Researcher: The target is a DUF1496 domain-containing protein from Pseudomonadota, possibly one domain of it, with this sequence: MSDIKVVDAADPAKKTSRRTGPIEDGATVITTEKEIACFWNDEEFASGDRVSSDGKTYECSTGQWVEV
The binder is a 91-residue minibinder, and its starting sequence is: SLKRMKAEMILYKMKDIVENEYPDEYALLAIQKKDGVEVDIFDDNGEVVIILIYRKGKIYFNSKSPDNPKHKEIFEKMRKLAEEIKKILNN

The predicted pose of the binder on its target:
């Protein structure tokens, strides 16, 4: 089981990486090899880390929060 | 669909440019969904420098620090490819 960190609502005065909605079956995902950290309220997370905010769960994928 | 496959080829061109022409300078995440395309390009500090979004026939292309000469070359290359995606998906 993946650990999911519950986080506060994103504060516009703090750094939170861009969020996108869930990726459906059949979507294409293309990345370069360089890993890019994600941020939530200035806290750094690695690719694969998960957070929960306001009833939604996100996973860090190359600098972006992808809803899961 | 043929349109989706053509757009996907453009996304791979973007990846190839980032990896082969700018291997230590930028990183890319691109996602093609049924109803849209999203591309983020990151600098070597992990900061987003280009955001491209295509949805519902419209394309939004934003660049961080558009006058920064360090990024001028990659901005122009990606802007041209973004217009190709729009042409492909709007036809």
């Amino acid at each position: 089981m993946s650990d999911i960190k519950v986080v506060d609502a994103a504060d516009p005065a703090k750094k939170t990486s861009r969020r996108t909605g869930p990726i459906e079956d059949g979507a294409t995902v293309i990345t370069t090899e360089k890993e890019i950290a994600c941020f939530w309220n200035d806290e750094e997370f690695a690719s694969g880390d998960r957070v929960s905010s306001d009833g939604k769960t996100y996973e860090c994928s190359t600098g972006q929060w992808v809803e899961v | 669909s043929l349109k989706r496959m053509k757009a996907e080829m453009i996304l791979y061109k973007m990846k190839d440019i980032v990896e082969n022409e700018y291997p230590d300078e930028y990183a890319l995440l691109a996602i093609q969904k049924k109803d849209g395309v999203e591309v983020d390009i990151f600098d070597d500090n992990g900061e987003v420098v280009i955001i491209l979004i295509y949805r519902k026939g419209k394309i939004y292309f934003n660049s961080k620090s558009p006058d920064n000469p360090k990024h001028k070359e990659i901005f122009e290359k990606m802007r041209k490819l973004a217009e190709e995606i729009k042409k492909i998906l709007n036809n």
Where on the target does it sit?

Modeller: Mostly along the target's strand from Thr28 to Thr31, and on Ser61, Gln64 and Val66 in neighbouring strands. Loops around them add charged residues: the target's Lys15, Arg18, Glu24, Glu33 and Lys34. The binder's first strand runs beside the target's, with backbone hydrogen bonds from binder Leu28, Ala30 and Gln32 to target Thr32, Ile30 and Thr28. The binder's first helix sets Leu11, Tyr12 and Val18 against target Ile30 and Thr32. Every structure here, and every verdict on binding, comes from computation; nothing has been measured in a laboratory.

Researcher: Start in the binder's first strand. What does phenylalanine in place of Leu29 do?

Modeller: It brings a predicted gain, and this variant becomes the parent sequence. Leu29 touches the target's Thr62 and Gln64. Phe29 keeps both and also reaches Val29, Thr31, Ser61 and Val66. The larger aromatic ring probably covers more of this largely hydrophobic patch. The gain comes even though binder Glu38 loses its salt bridge with target Arg18.

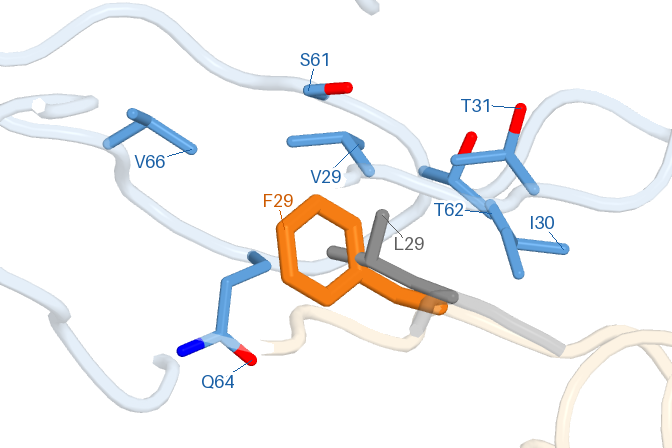
Phenylalanine (orange) in place of Leu29 (gray), with the target's Val29, Ile30, Thr31, Ser61, Thr62, Gln64 and Val66 in blue. Here and below, any dashes link polar atoms that lie close in one sampled model; the text counts only contacts that most of the models share.

Researcher: Next, a triple variant: phenylalanine in place of Tyr12 in the helix, and tryptophan in place of both Ala27 and Asp40 in the strands.

Modeller: A large predicted loss, so the parent sequence stays. Phe12 still rests on target Ile30, as Tyr12 does. Trp27 adds contact with the target's Lys34 and Thr62 to Ala27's contact with Ile36, while Trp40 stays against Arg18 but gives up Asp40's salt bridge. Hydrogen bonds from binder Arg4 and Glu8 to the target also vanish. The tryptophans may simply be too bulky here, though the three swaps cannot be separated.

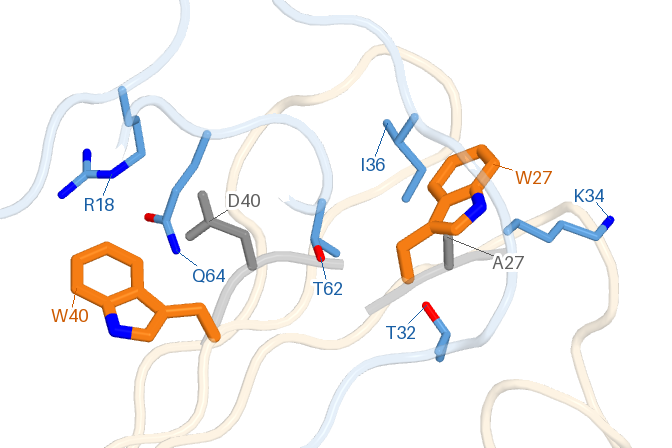
Tryptophan in place of Ala27 and of Asp40, near the target's Arg18, Thr32, Lys34, Ile36, Thr62 and Gln64.

Researcher: What if position 29 takes valine in place of Phe29, together with valine in place of Ile53 in the third strand and glutamate in place of Lys72 in the second helix?

Modeller: That is a predicted loss, and the parent sequence is unchanged. Phe29 spans the target's patch from Val29 to Val66, but Val29 of the binder meets only Thr31 and Thr62. The smaller side chain likely leaves part of the patch uncovered. Ile53 has only a faint contact with target Arg18, which valine loses, and position 72 is away from the target in both versions. The loss still belongs to the set of swaps.

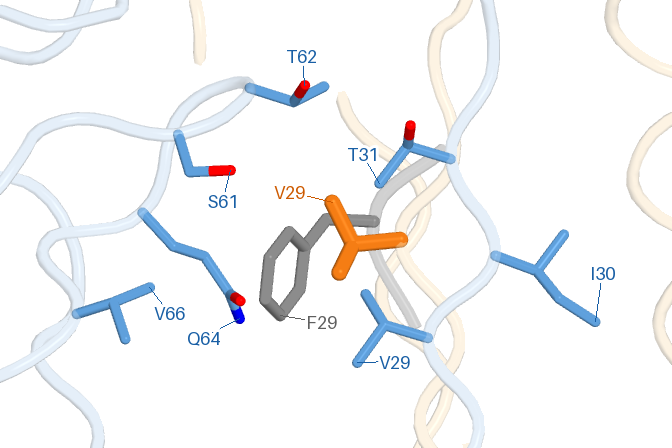
Valine in place of Phe29, with the target's Val29, Ile30, Thr31, Ser61, Thr62, Gln64 and Val66.

Researcher: Consider a single swap in the loop after the first strand: serine in place of Lys34.

Modeller: No real change is predicted, so the parent sequence is kept. Lys34 of the binder hydrogen-bonds to target Glu24 through its backbone and lays its side chain against the same residue. Ser34 keeps the backbone bond and adds a side-chain hydrogen bond to Glu24. Keeping that backbone link may be why the swap is tolerated.

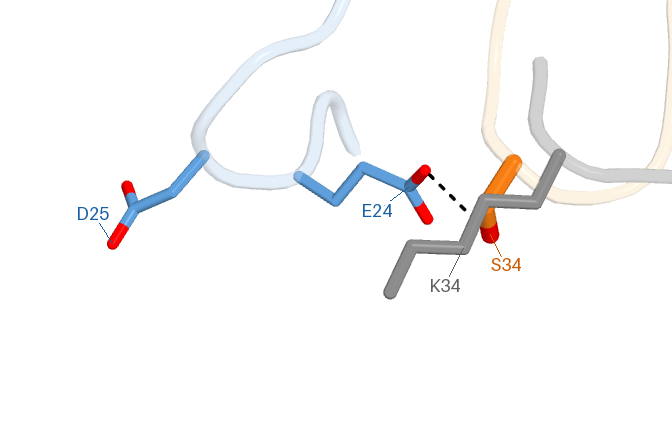
Serine in place of Lys34, with the target's Glu24 and Asp25.

Researcher: Now leucine in place of Ala27, lysine in place of Glu38 in the second strand, and serine in place of Gly46 in the loop that follows it.

Modeller: A large predicted loss; the parent sequence stands. Leu27 extends Ala27's contact with the target's Ile36 to Lys34 and Thr62. Glu38 gives up a hydrogen bond to target Thr20, and Lys38 ends up close to target Arg18. Two positive charges there should repel, a plausible part of the cost. Ser46 makes only a faint contact, as Gly46 does. No one swap can be held responsible.

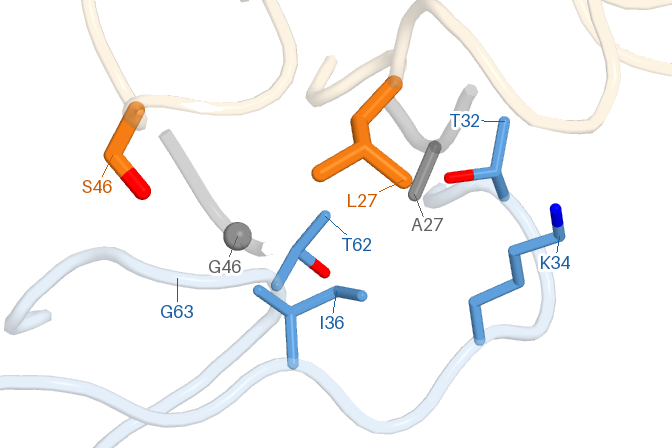
Leucine in place of Ala27 and serine in place of Gly46, with the target's Thr32, Lys34, Ile36, Thr62 and Gly63.

Researcher: And phenylalanine in place of Ala27, with glutamate in place of Gln32 in the same strand and arginine in place of Glu47 in the loop?

Modeller: Again a large predicted loss, with no change of parent sequence. Phe27 touches the target's Lys34 as well as Ile36, and Glu32 keeps the backbone pairing with target Thr28. At position 47 the salt bridge to target Lys15 disappears. Arginine carries the same charge as that lysine, so it is likely a poor partner. How much each swap contributes remains open.

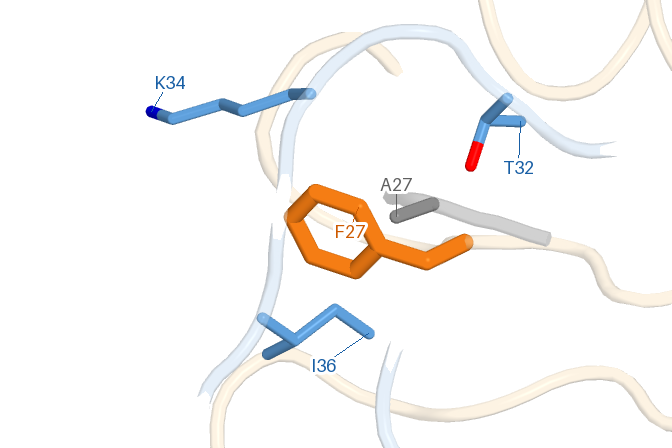
Phenylalanine in place of Ala27, with the target's Thr32, Lys34 and Ile36.

Researcher: Try three smaller adjustments at once: glycine in place of Ala27, asparagine in place of Asp40, and aspartate in place of Glu47.

Modeller: This gives a predicted gain, and the variant is the new parent sequence. Gly27 only grazes the target's Thr32 and Ile36. Asn40 exchanges Asp40's salt bridge with target Arg18 for a hydrogen bond to target Gln64, and Asp47 preserves the salt bridge to target Lys15. A neutral amide at position 40 may suit the polar Gln64, but the gain is shared among three swaps. Binder Lys33 and Glu38 lose hydrogen bonds to target Thr20, so the exchange is not free.

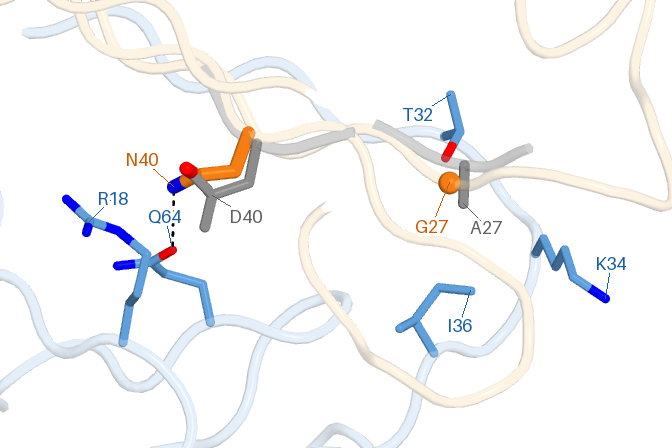
Asparagine in place of Asp40 and glycine in place of Ala27, with the target's Arg18, Thr32, Lys34, Ile36 and Gln64.

Researcher: From that parent, take glutamine in place of both Asp24 and Glu25, just before the first strand, and valine in place of Ala30 within it.

Modeller: A predicted loss, so the parent sequence holds. Val30 keeps the backbone pairing with target Ile30 and adds side-chain contact with it. Positions 24 and 25 stay in faint contact with target Lys34, but without their negative charges, which may weaken the attraction. Elsewhere, binder Glu8 loses its hydrogen bond to target Thr28, and Leu11 drops its contact with Ile30. The combination hides which swap matters most.

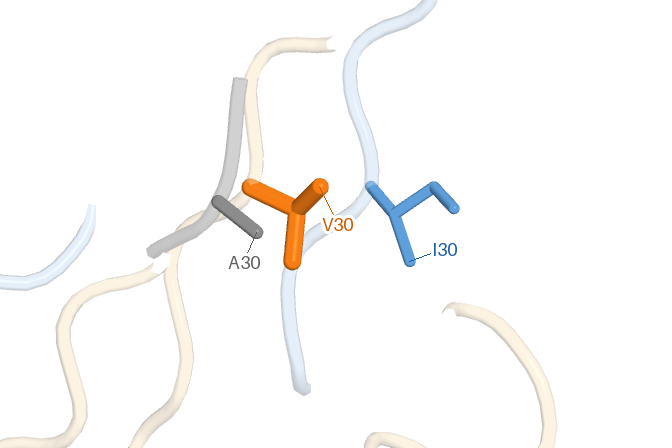
Valine in place of Ala30, with the target's Ile30.

Researcher: Take Ile31 alone, also in the first strand. What happens with glutamine there?

Modeller: The result is a predicted loss, and the parent sequence remains. Ile31 sits against the target's Ile23, Ala27 and Val29; Gln31 keeps only Ile23. A polar side chain is probably a weaker match for these hydrophobic neighbours. Here the swap stands by itself, so the loss does trace to it.

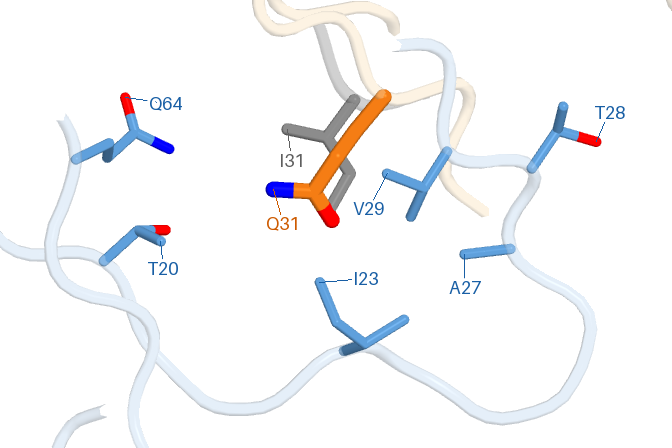
Glutamine in place of Ile31, with the target's Thr20, Ile23, Ala27, Thr28, Val29 and Gln64.

Researcher: What about asparagine in place of Glu19 in the helix, glutamine in place of Phe29, and glutamine in place of Asn40?

Modeller: A large predicted loss leaves the parent sequence in place. Asn19 retains Glu19's contact with target Thr32 and its hydrogen bond to the backbone of target Glu33. Gln40 still bonds to target Gln64 and adds Arg18. Gln29 gains hydrogen bonds to target Ser61 but abandons Val29 and Val66. Those bonds may not repay the lost hydrophobic contact, although three swaps share the result.

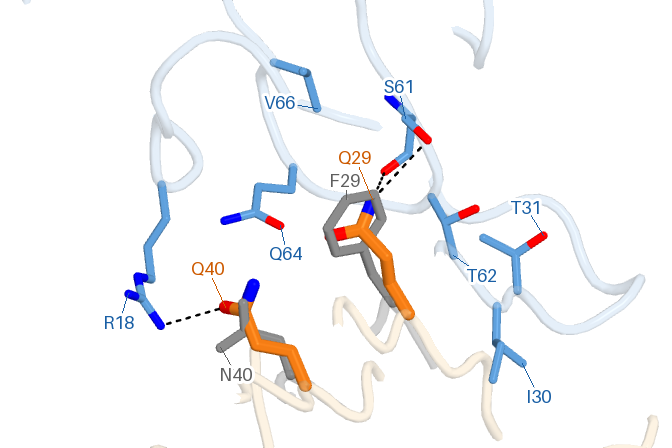
Glutamine in place of Phe29 and of Asn40, with the target's Arg18, Ile30, Thr31, Ser61, Thr62, Gln64 and Val66.

Researcher: Two helix positions and a loop, then: alanine in place of Arg4, isoleucine in place of Leu11, and glutamate in place of Asp47.

Modeller: The variant shows a large predicted loss; the parent sequence carries on. Ile11 meets target Ile30 just as Leu11 does. Ala4 loses a faint contact with target Gly26, and Glu47 loses the salt bridge to target Lys15. Binder Glu8 also lets go of target Thr28. Fewer polar and charged links may explain part of the loss, but not which swap causes it.

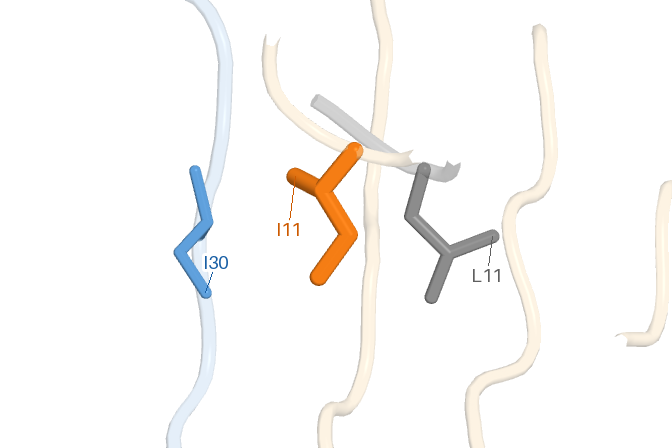
Isoleucine in place of Leu11, with the target's Ile30.

Researcher: Then isolate one of them: glutamate in place of Asp47, alone.

Modeller: Still a predicted loss, though smaller than for the triple variant, and the parent sequence stays. Glu47 now keeps the salt bridge to target Lys15 and even adds contact along it, so the contacts do not explain the result. The charge is the same; only the side chain is longer. The shorter acid is preferred in this parent sequence.

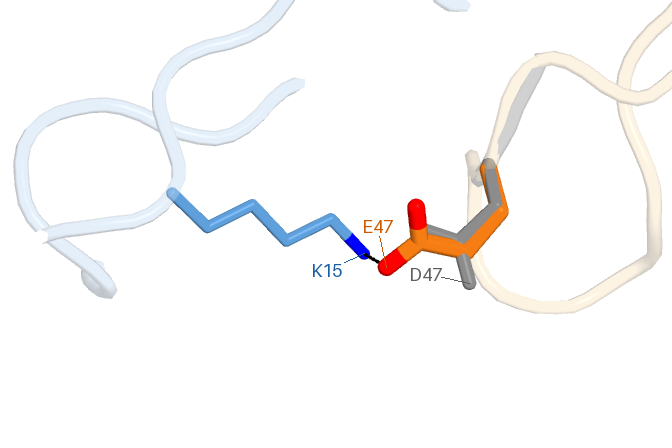
Glutamate in place of Asp47, with the target's Lys15.

Researcher: Now valine in place of Lys33 in the first strand, with proline in place of Glu38 and tryptophan in place of Phe42, both in the second.

Modeller: A large predicted loss, and the parent sequence is retained. In the parent, Lys33 lies against target Glu24, Glu38 faintly meets Thr20, and Phe42 touches Ile36, Gly63 and Gln64. For the variant, the prediction does not settle on a trustworthy placement, so its contacts cannot be compared. Proline often disrupts strands, which may contribute, but that is only one of three swaps.

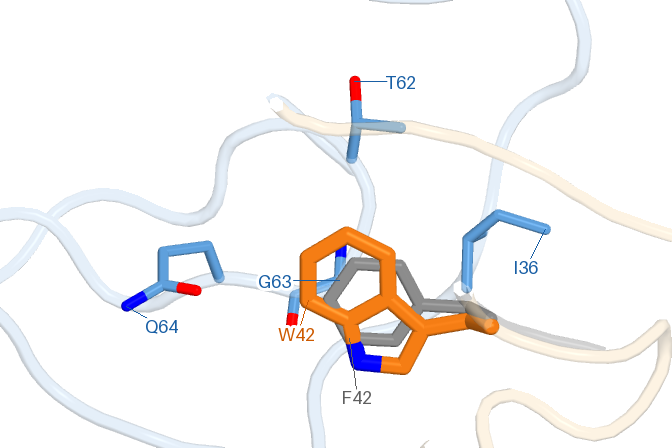
Tryptophan in place of Phe42, with the target's Ile36, Thr62, Gly63 and Gln64.

Researcher: Back to position 29 with a subtle change: tyrosine in place of Phe29, nothing else.

Modeller: Even this is a predicted loss, so the parent sequence keeps Phe29. Tyr29 holds every target contact of Phe29 and adds Thr62. The added hydroxyl may sit less comfortably in a largely hydrophobic patch, but the local contacts do not show it. Elsewhere, binder Glu8 loses its hydrogen bond to target Thr28, and Leu28 its contact with Ile30.

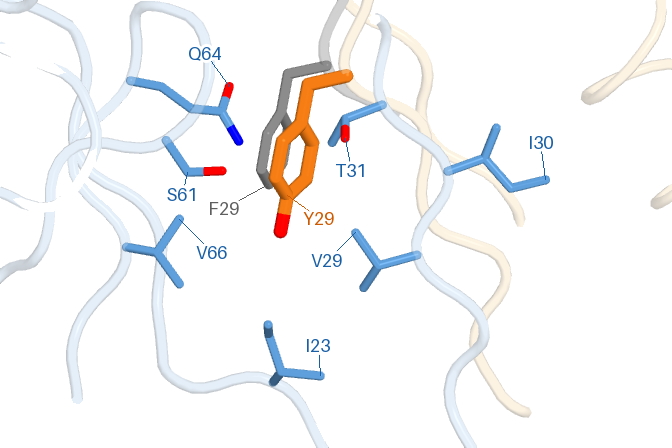
Tyrosine in place of Phe29, with the target's Ile23, Val29, Ile30, Thr31, Ser61, Gln64 and Val66.

Researcher: Move to the later strands: serine in place of Phe42, tyrosine in place of Ile50, and aspartate in place of Lys58.

Modeller: A predicted gain, and this variant takes over as the parent sequence. Ser42 trades Phe42's contacts with the target's Ile36, Gly63 and Gln64 for a hydrogen bond to the backbone of Thr62. Tyr50 lies against target Arg18, which Ile50 does not reach. An aromatic ring beside a positive charge is often favourable, so this may help. Asp58 touches nothing on the target. The salt bridge from Asp47 to target Lys15 is lost, and the credit cannot be divided.

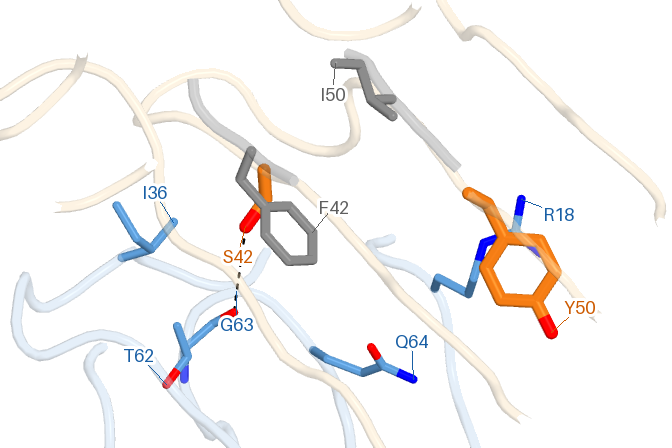
Serine in place of Phe42 and tyrosine in place of Ile50, with the target's Arg18, Ile36, Thr62, Gly63 and Gln64.

Researcher: In this new parent, test glutamine in place of Ile31 again, now with threonine in place of Lys33 and glutamate in place of Ser65 in a distant loop.

Modeller: The prediction is essentially level, so the parent sequence is not replaced. Gln31 gives up the target's Ile23, Ala27 and Val29 for a hydrogen bond to Thr20. Thr33 rests against target Glu24, binder Lys34 gains a salt bridge with that same residue, and Glu65 touches nothing. The new polar contacts may offset the hydrophobic ones lost.

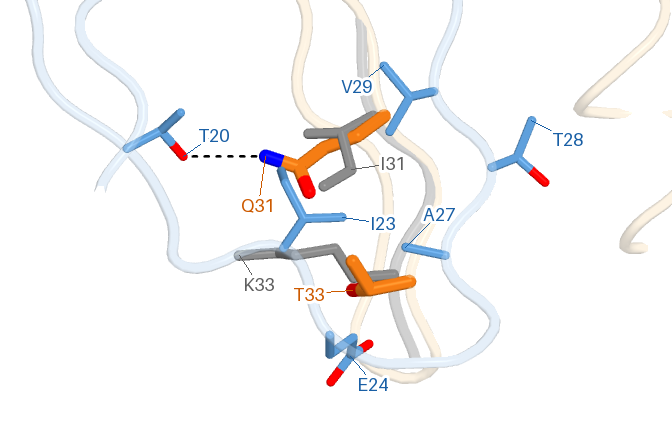
Glutamine in place of Ile31 and threonine in place of Lys33, with the target's Thr20, Ile23, Glu24, Ala27, Thr28 and Val29.

Researcher: What does phenylalanine in place of Glu83, in the second helix, do?

Modeller: Next to nothing: the variant is predicted to match the parent sequence, which stays. Neither Glu83 nor Phe83 contacts the target, and distance from the interface probably explains the neutral result. It says little about what the target itself prefers.

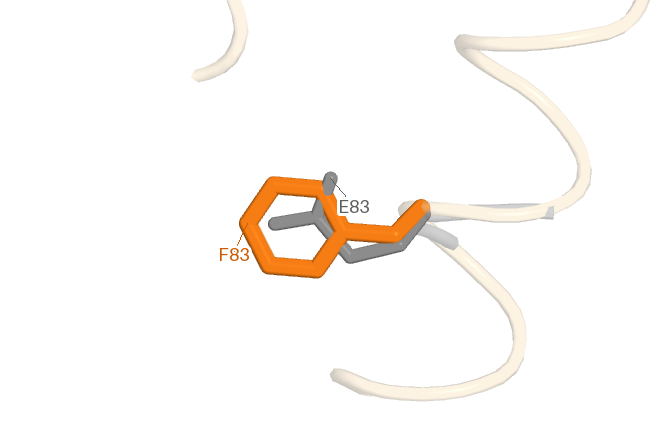
Phenylalanine in place of Glu83, with no target residue close enough to be drawn.

Researcher: Next, tryptophan in place of Pro23, glutamine in place of Glu38, and valine in place of Gly46.

Modeller: A large predicted loss; the parent sequence survives. Trp23 grazes target Lys34 much as Pro23 does, and Gln38 keeps the hydrogen bond to target Thr20. Val46 presses on the target's Lys15 and Ser17, where Gly46 only skims Phe39. Nearby, Ser42 shifts its hydrogen bond from the backbone of Thr62 to Gln64, and binder Asp44 loses its salt bridge with target Lys34. Bulk at position 46 may disturb this loop, but the swaps are not separated.

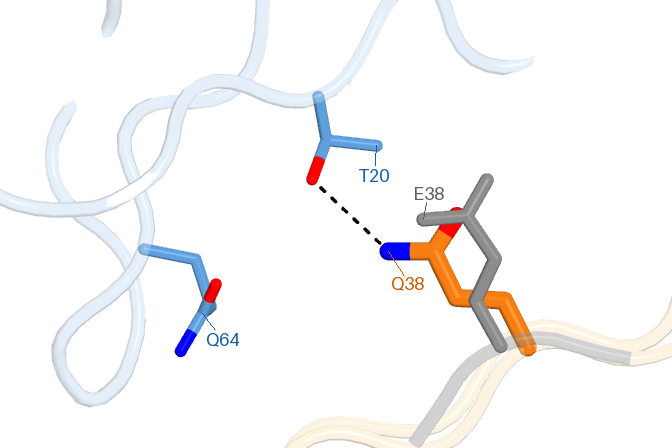
Glutamine in place of Glu38, with the target's Thr20 and Gln64.

Researcher: And asparagine in place of Tyr26, with leucine in place of both Ala30 and Ile31?

Modeller: A predicted loss, so the parent sequence is unchanged. Asn26 makes the same faint contacts as Tyr26. Leu30 keeps the backbone pairing and adds contact with target Ile30, yet Leu31 reaches only Ile23, without Ala27 and Val29. Leucine is as hydrophobic as isoleucine but shaped differently, which may matter here. Binder Lys15 and Glu19 also lose hydrogen bonds to the target's backbone, so the cause stays mixed.

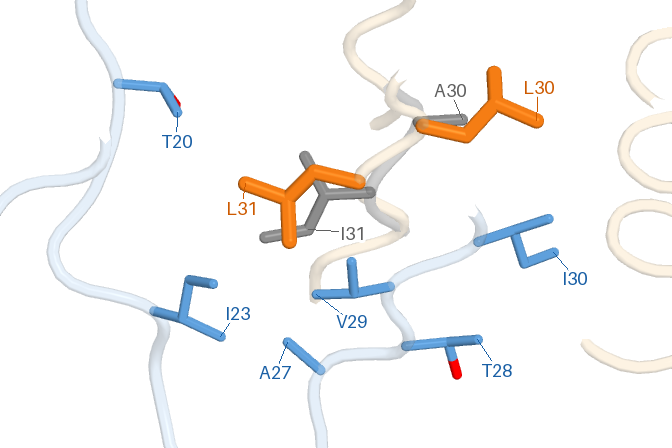
Leucine in place of Ile31 and of Ala30, with the target's Thr20, Ile23, Ala27, Thr28, Val29 and Ile30.

Researcher: Which sequence is the overall best, then?

Modeller: The parent sequence that carries Gly27, Phe29, Asn40, Ser42, Asp47, Tyr50 and Asp58. It shows a large predicted gain over the starting design, and its modelled interface is confident. The full sequence is: SLKRMKAEMILYKMKDIVENEYPDEYGLFAIQKKDGVEVNISDDNGDVVYILIYRKGDIYFNSKSPDNPKHKEIFEKMRKLAEEIKKILNN

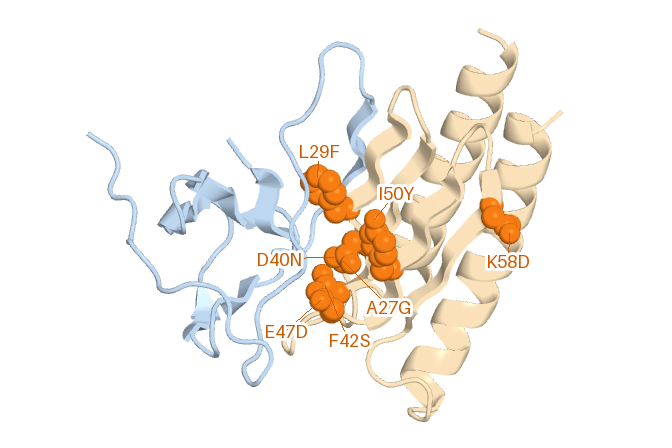
The whole final complex, with the target in pale blue, the binder in pale orange, and the side chains that differ from the start as orange spheres.

Researcher: What does this target want from a binder?

Modeller: The predictions favor a strand laid beside the target's Thr28 to Thr32, held by backbone hydrogen bonds from positions 28, 30 and 32. Position 29 is the clearest lesson: phenylalanine beats leucine and tyrosine in single swaps, and variants with valine or glutamine there also lose. Position 31 favors isoleucine against the target's Ile23, Ala27 and Val29, though glutamine is tolerated alongside other changes in the later parent.

On the helix, Leu11, Tyr12 and Val18 supply hydrophobic contact with target Ile30 and Thr32. No swap tests those positions alone.

Around the edge, the advice is less certain because swaps come together. Small residues look best at position 27: glycine belongs to a gain, while tryptophan, leucine and phenylalanine all appear in large losses. Asparagine at 40, serine at 42 and tyrosine at 50 also arrive with gains, offering polar contact to target Gln64 and Thr62 and an aromatic ring to Arg18. Aspartate is favored over glutamate at 47, for reasons the contacts leave unclear.

What to avoid, as far as the predictions go, is polarity at position 29, bulk at 27, and positive charge facing the target's Lys15 or Arg18. Extra contact is no guarantee either: larger residues at position 30 touch more of target Ile30, yet both variants carrying them lose.